The starting design is a 78-residue minibinder that lays its strands and helices against the β-sheet of a putative bacterial nickel-responsive regulator. All structures and binding effects described here are computed, and none has been measured.

Target sequence: MSKLRFGVSVDKELLDVFDRVMKEKGYDNRSEYLRDLMRREVVDHTWDTEEQEVIGVAVYVYEHDKREVNDRILEHAHSHHDLVISTLHIHMDKKNCLEICVLRGKAGLVRRVGERIVAEKGVKFGRFIPATTGRDVV

Starting binder sequence: MRRRRRRIRLELADDLTIELDEDGNLVFRIGDVEYRGKAEIRGRISFEELREALRFVMSEEDLEAFIRALRRIRARQQ

Co-folded model of the target and the binder:
């Protein structure tokens, strides 16, 4: 992906405060911090509309000998057969499995299904990560 | 120091990281909890769709390294 450069004109006092906030948050340079702020704003805007086509990622860990967890997750996937577009299953150790499920669809549905998956009983850790297709970013 | 074995560190959220190397060694961290293991890919995976899903979650450089590592892991499994 190519990178673009741009410049901004900013009041000195504002920039001085911004730099202090940046350092307090652990960023070393303005470009890094600005990129993170821009990503956050783009994702937040995309997910404001429940009808917007988005991508979401459900990341979760469960014990692979807990068959009921797998069965319930499969039921969610089956009920929304077009929603899950990719899965990555990783054996972490003898007992633990890591799943990364990529969901695509309307934001309301993607959020509901993704949050439901990571909240299933037997999931030891789960996080739903909202993202975007990039199609809606100009 | 010679370039360490390529270990890709992905910060997917404030307290969630994945480290993966080209041999498939994986470290998954959330908060103070850490899981370690060997990555094995099962099921379907579309690298293009995964790239699209993660392009705004991590830097382009880290994402491409992550995809490269996953491709190597799958190739080794076949």
């Amino acid at each position: 992906m190519s990178k673009l450069r741009f410049g901004v004109s900013v009041d000195k006092e504002l920039l001085d405060v911004f730099d202090r906030v940046m350092k307090e948050k652990g960023y070393d340079n303005r470009s890094e911090y600005l990129r993170d702020l821009m990503r956050r704003e783009v994702v937040d805007h995309t997910w404001d509309t429940e009808e917007q086509e988005v991508i979401g990622v459900a990341v979760y860990v469960y014990e692979h000998d807990k068959r009921e967890v797998n069965d319930r997750i499969l039921e969610h996937a089956h009920s929304h057969h077009d929603l899950v577009i990719s899965t990555l299953h990783i054996h972490m150790d003898k007992k633990n499995c890591l799943e990364i499920c990529v969901l695509r669809g309307k934001a309301g549905l993607v959020r509901r299904v993704g949050e439901r998956i990571v909240a299933e009983k037997g999931v030891k850790f789960g996080r739903f990560i909202p993202a975007t297709t990039g199609r809606d970013v100009v | 120091m010679r370039r360490r074995r390529r270990r890709i560190r992905l910060e997917l959220a404030d307290d969630l990281t994945i480290e993966l190397d080209e041999d498939g060694n994986l470290v998954f961290r959330i908060g103070d909890v850490e899981y370690r293991g060997k990555a094995e890919i099962r099921g379907r995976i579309s690298f293009e769709e995964l790239r699209e899903a993660l392009r705004f979650v991590m830097s382009e450089e880290d994402l491409e390294a992550f995809i490269r590592a996953l491709r190597r892991i799958r190739a080794r499994q076949q």

Binder strands 3 and 4 cover a largely nonpolar patch, with F28 against target V59, V61 and L98, and Y35 against target V61, M92 and N96. Strand 5 and the following loop run alongside target S86 to H91, while helix 1 rests on target I55, I85 and V102. Binder D15 forms a salt bridge with target R127. Each variant is compared with the template, the best design up to that point.

## Variant 1: I30F, R44P

Together, I30F and R44P leave predicted affinity essentially unchanged. Binder I30 touches target F125 and R127, whereas phenylalanine keeps only F125. Proline, which has no amide hydrogen, gives up R44's backbone hydrogen bond to target T87, and binder F28 loses target V59. These contacts appear dispensable, and the starting design remains the template.

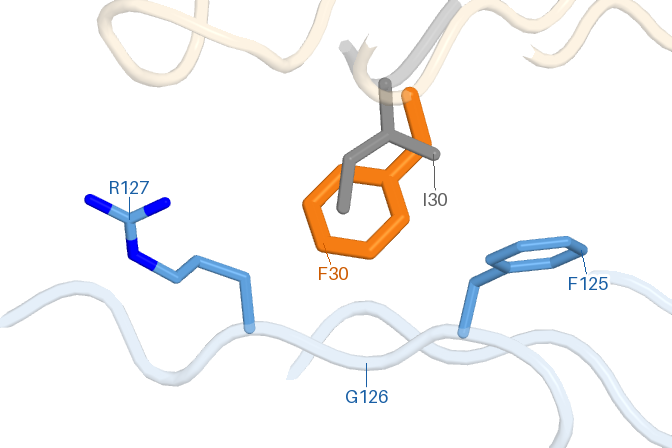
I30F beside target F125, G126 and R127, with the old side chain in gray, the new one in orange and target residues in blue. In every panel, a dashed line is a polar contact in that particular model; the text goes by what most predictions agree on, which may be fewer bonds.

## Variant 2: F28Y, G37Q, E52K

The combination of F28Y, G37Q and E52K is expected to reduce affinity sharply, and no binding arrangement can be modelled reliably. Tyrosine adds a hydroxyl to the binder ring that sits among target V59, V61 and L98, where a polar group may lack a partner. Glutamine adds bulk near target H91 and M92, and lysine reverses a charge beside target I55 and T133. Any of these could contribute, and none is kept.

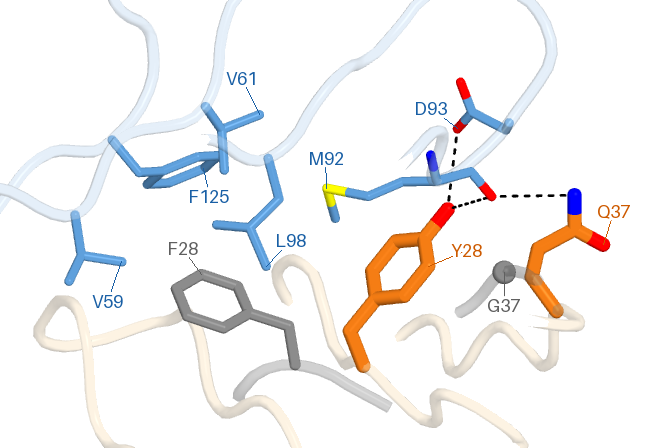
F28Y and G37Q with target V59, V61, M92 and L98.

## Variant 3: Y35E, R42E, S59Q, E60W

With Y35E, R42E, S59Q and E60W, the binder underperforms badly in silico, and its placement becomes uncertain. Y35E trades an aromatic ring for a charge over target V61 and M92, plausibly a costly exchange. R42E reverses the charge of a residue that hydrogen-bonds to target H89 and H91. Binder S59 and E60, near target R39 and M1 respectively, change too, so the cause cannot be isolated. The template stays.

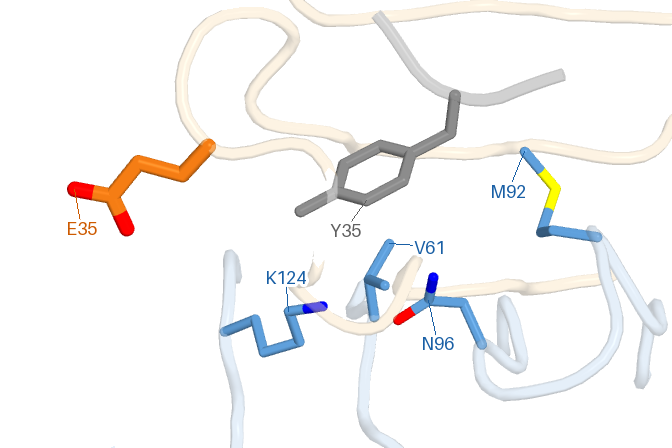
Y35E, laid onto the earlier design's pose, near target V61, M92 and N96.

## Variant 4: I30S, I41V

Predicted binding holds steady with I30S and I41V. Serine at binder position 30 keeps target F125 but loses R127, and the shorter valine still reaches target L88. Elsewhere, binder E40 meets target H91, R44 hydrogen-bonds to the target I85 backbone, and F56 meets target R39. Since both phenylalanine and serine are tolerated, position 30 seems undemanding. Neither substitution is adopted.

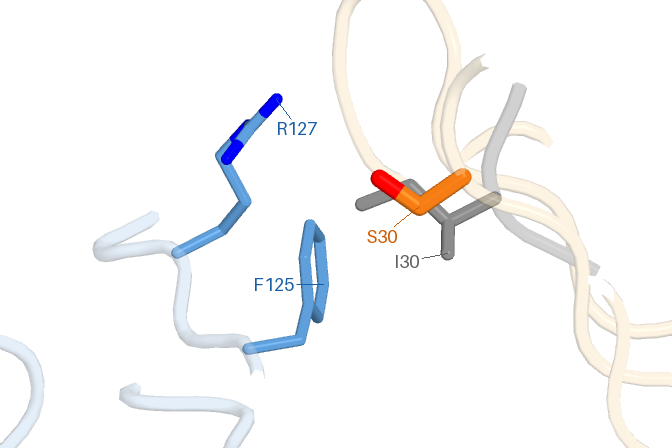
I30S next to target F125 and R127.

## Variant 5: F28S, A53E, M58V

Introducing F28S, A53E and M58V is predicted to diminish binding greatly, leaving no trustworthy model of the complex. Serine removes the ring that covers target V59, V61 and L98. Glutamate puts a larger, charged group where binder A53 fits against target I55 and V102. Either seems a likelier cause than the change at M58, which only grazes target R39. The template is unchanged.

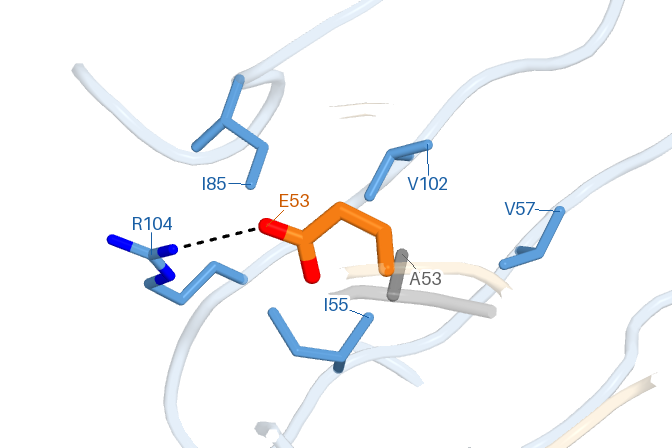
A53E among target I55, V57, I85, V102 and R104.

## Variant 6: G37A, K38S, E49L, E52V

A variant carrying G37A, K38S, E49L and E52V performs on a par with the template in silico. Binder positions 37 and 38 stay at the fringe of the interface near target H91. Leucine at 49 touches target I85, as glutamate does, while valine at 52 exchanges target I55 and T133 for V137. Gains and losses elsewhere may offset each other. Making this side of helix 1 more hydrophobic brings no evident benefit here, and the set is dropped.

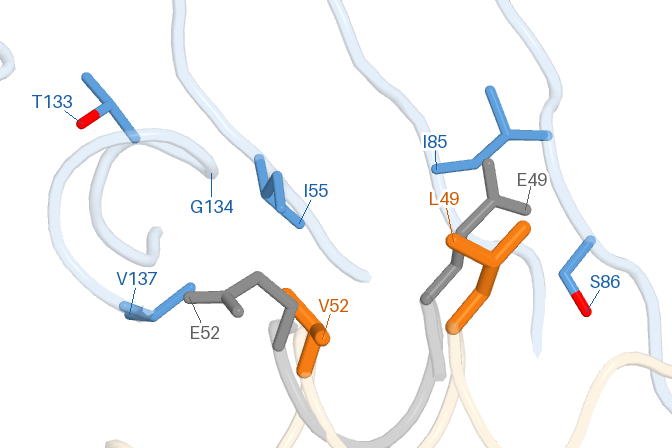
E52V and E49L with target I55, I85, T133 and V137.

## Variant 7: L50A, A53M, E60D, L70M

L50A, A53M, E60D and L70M are jointly expected to reduce affinity, and the binder cannot be positioned with confidence. Methionine may be too large for the space that binder A53 occupies against target I55 and V102. L50A removes nonpolar bulk near target V102, while E60D and L70M alter the residues touching target M1 and L88. Their separate effects are unresolved, and the template stands.

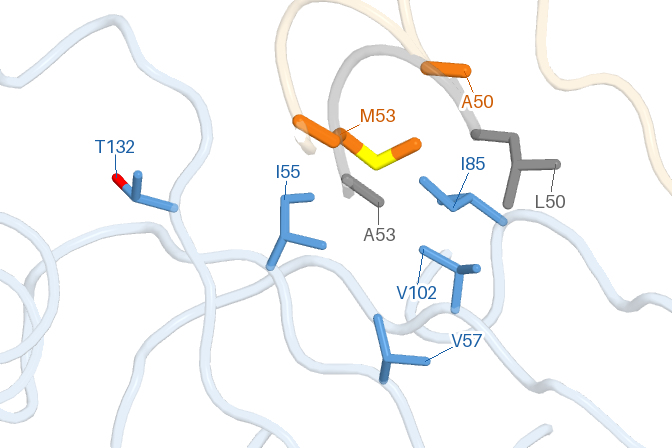
A53M and L50A near target I55, V57, I85 and V102.

## Variant 8: Y35G, E52D, L54T

A steep fall in predicted binding follows Y35G, E52D and L54T, with no dependable fit to the target. Glycine strips away the side chain covering target V61, M92 and N96, and may also loosen binder strand 4. Aspartate and threonine, near target I55 and V57 respectively, are poorer helix formers than the residues they replace. Both packing and folding could suffer, and nothing is carried forward.

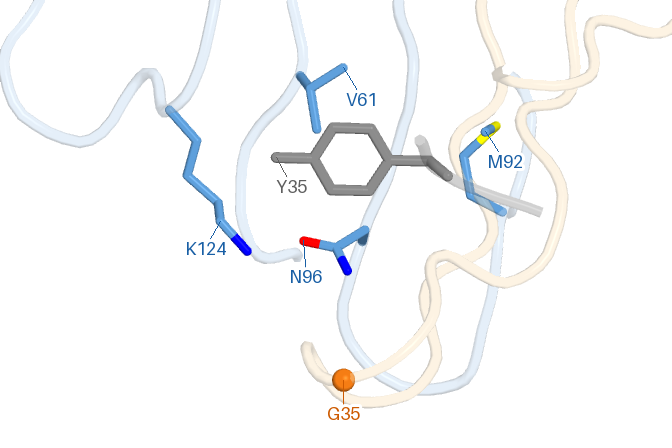
Y35G, laid onto the earlier design's pose, with target V61, M92 and N96.

## Variant 9: L50N, E60H

The pair L50N and E60H underperforms by a wide margin in silico, and the modelled placement is unreliable. Binder L50 only skims target V102, and E60 touches target M1, so direct contacts hardly explain so large a loss. One possibility, also consistent with L50A, is that leucine helps hold helix 1 in place, although position 60 changes in both variants. The template is retained.

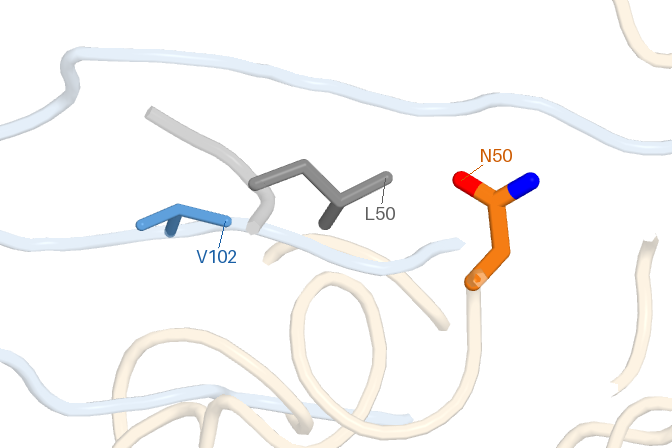
L50N, laid onto the earlier design's pose, near target V102.

## Variant 10: R42L, R44E, I45V

R42L, R44E and I45V together are predicted to boost binding. Leucine at binder position 42 still lies against target H89 and H91, and a backbone-to-backbone hydrogen bond with H89 replaces the arginine's hydrogen bonds. Leucine can cover the histidine rings without bringing a charge, which may favor pairing of the strands. E44 has no persistent target contact, and V45 only brushes target L88.

The binder also shifts: L10 and A13 reach target I129, and D14 forms a salt bridge with target K25, while L16, L26 and F28 lose target R127, I90 and V59, respectively. The gain cannot be assigned to one substitution, and all three enter the template.

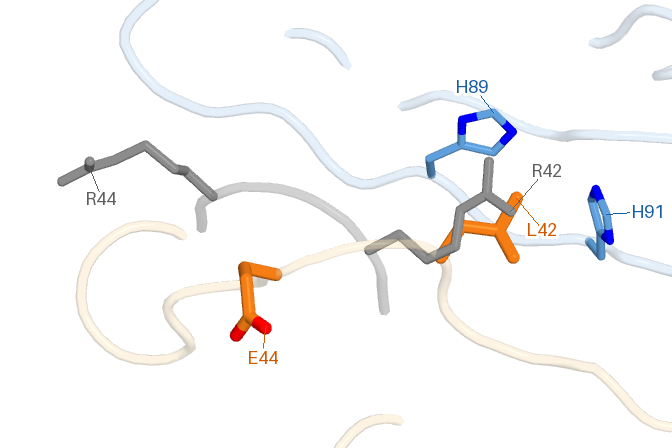
R42L and R44E with target H89 and H91.

## Variant 11: L12A, V45T

Adding L12A and V45T makes no appreciable difference to expected affinity. Threonine at binder position 45 hydrogen-bonds to the target T87 backbone and sits more firmly against target L88. Alanine at 12 loses leucine's contact with target R40 and only just reaches target I129. The effects may cancel, or both may be small. The template remains variant 10.

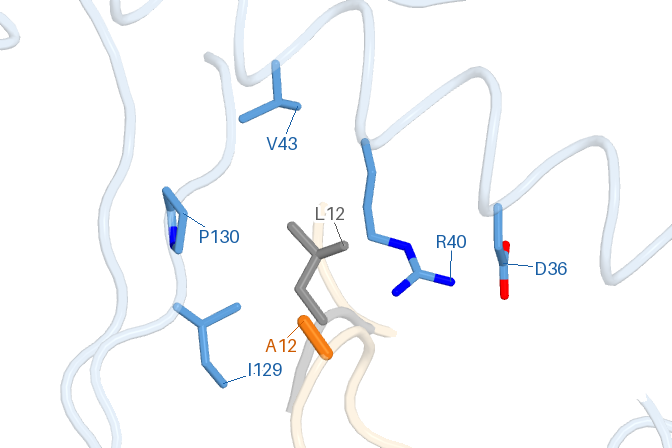
L12A with target R40, V43, I129 and P130.

## Variant 12: R7E, Y35D, K38V, L54V

The set R7E, Y35D, K38V and L54V is expected to reduce affinity severely, and it yields no credible bound arrangement. Binder R7, K38 and L54 make only glancing target contacts, whereas Y35 covers target V61, M92 and N96. Aspartate there echoes the earlier glutamate and glycine, suggesting that the ring matters, though it is never replaced alone. The set is discarded.

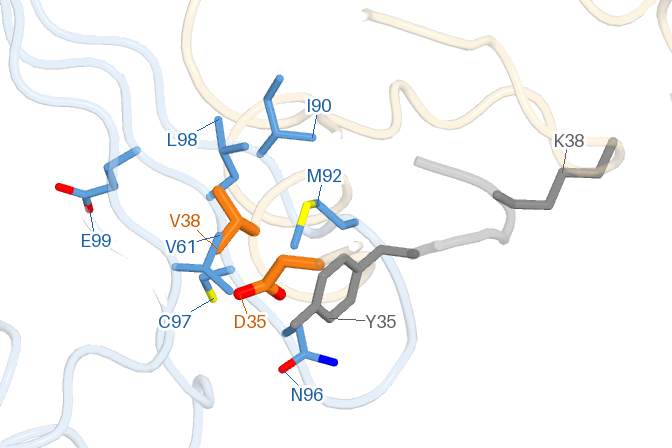
Y35D and K38V, laid onto the earlier design's pose, near target V61, I90, M92 and N96.

## Variant 13: D15T, F28K, F56W

Binding is predicted to diminish drastically with D15T, F28K and F56W, and the structure of the complex is left in doubt. Threonine cannot form binder D15's salt bridge to target R127. Lysine brings a charge to the nonpolar site where F28 meets target M92 and L98, and tryptophan may crowd target I55 and T132 to G134. As with tyrosine and serine, added polarity at position 28 is a plausible liability. The template does not change.

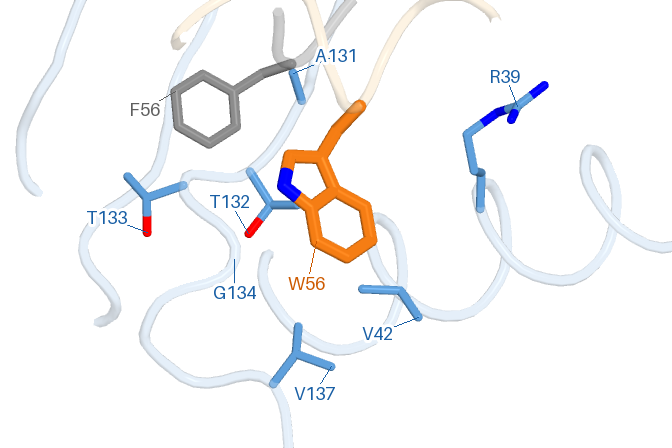
F56W beside target A131, T132, T133, G134 and V137.

## Variant 14: S46D, R74K

With S46D and R74K, the binder outperforms the template in silico. Neither position holds a steady target contact before or after substitution. Elsewhere, binder I30 gains target R127, and D14 loses its salt bridge to target K25. The contacts do not explain the improvement, although aspartate just ahead of helix 1 could stabilize the helix's start. Both substitutions join the template.

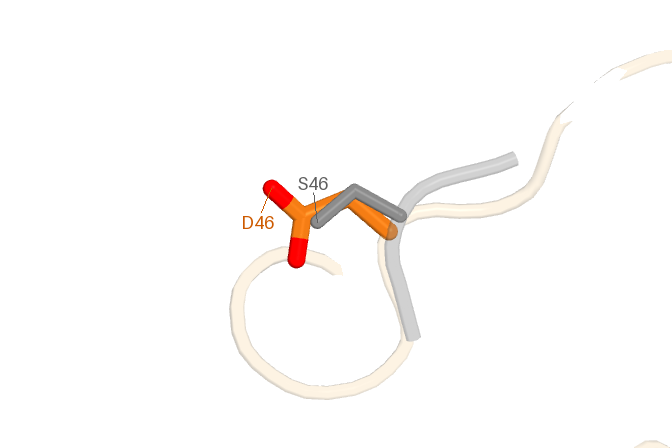
S46D, with no target residue close enough to be drawn.

## Variant 15: A39L, E49K

Combining A39L with E49K is predicted to diminish binding markedly. Binder A39 lightly touches target I90 and H91, whereas leucine presses against I90. Lysine at 49 trades glutamate's contact with target S86 for a slight touch on I85 and S86. The larger residue at 39 might disturb the neighboring strand pairing, but the contacts do not establish a cause. Variant 14 remains the template.

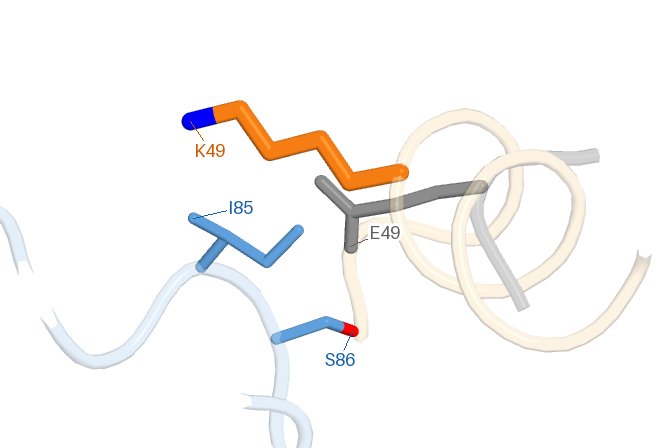
E49K next to target I85 and S86.

## Variant 16: E49K, A53G, F56L, V57I

E49K, A53G, F56L and V57I, all in helix 1, are together expected to enhance affinity. Binder L56 meets target I55, A131, T132 and V137, where phenylalanine touches T133 and G134. Binder I57 keeps target V57 and adds I129. Glycine at 53 has only faint contacts in place of alanine's with target I85 and V102, but its small size may let the helix settle against the sheet, which would fit the poor predictions with glutamate and methionine.

Binder K49 rests on target I85 despite the like charge of nearby target R104, which now forms a salt bridge with binder E52. Binder D14 and D46 gain backbone hydrogen bonds with target R127 and S86. Since E49K is accommodated here, the loss in variant 15 may stem from A39L or from the different helix context. All four substitutions are kept.

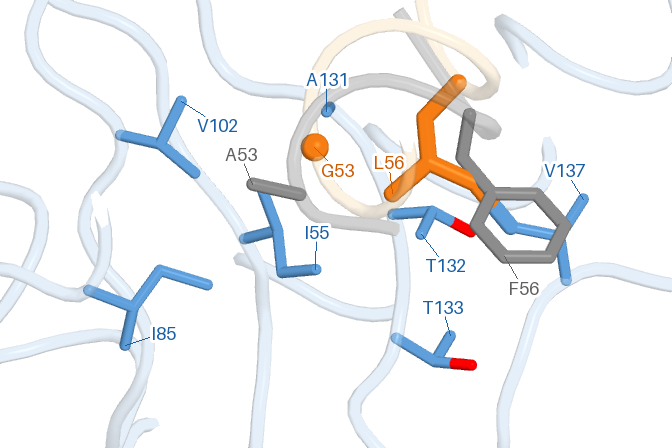
F56L and A53G with target I55, V102, A131, T132 and V137.

## The resulting design

Variant 16 is the best design overall. It carries R42L, R44E, I45V, S46D, E49K, A53G, F56L, V57I and R74K, far outperforms the starting design in silico, and has a confidently predicted interface.

Final binder sequence: MRRRRRRIRLELADDLTIELDEDGNLVFRIGDVEYRGKAEILGEVDFEKLREGLRLIMSEEDLEAFIRALRRIKARQQ

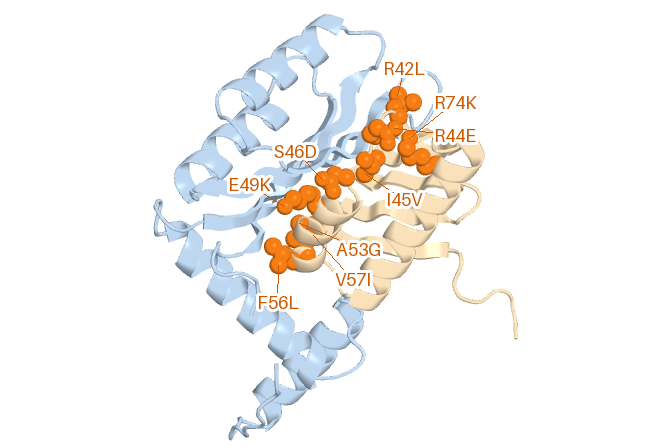
The whole final complex, with the target in pale blue, the binder in pale orange and side chains that differ from the start as orange spheres.

## What the target asks of a binder

The predictions favor broad nonpolar coverage of the target's sheet, though grouped substitutions make each positional preference an inference. Binder F28 and Y35 appear to anchor the patch around target V59, V61, M92 and L98, and every variant that replaces either fares far worse. Along target H89 and H91, the favored design pairs its backbone through binder positions 40 and 42, with leucine at 42. Nonpolar binder residues 45, 50, 66 and 70 gather around target L88.

In helix 1, the predictions favor a very small residue at 53, leucine at 50 and 54, and aliphatic side chains at 56 and 57 to cover target I55, V57, I129 and A131. Glutamate at binder position 52 supplies a partner for target R104, while position 30 tolerates varied side chains. The changes to avoid are polar or charged replacements at 28, loss of the ring at 35, smaller residues at 50, and added bulk at 53 and possibly at 39 and 56.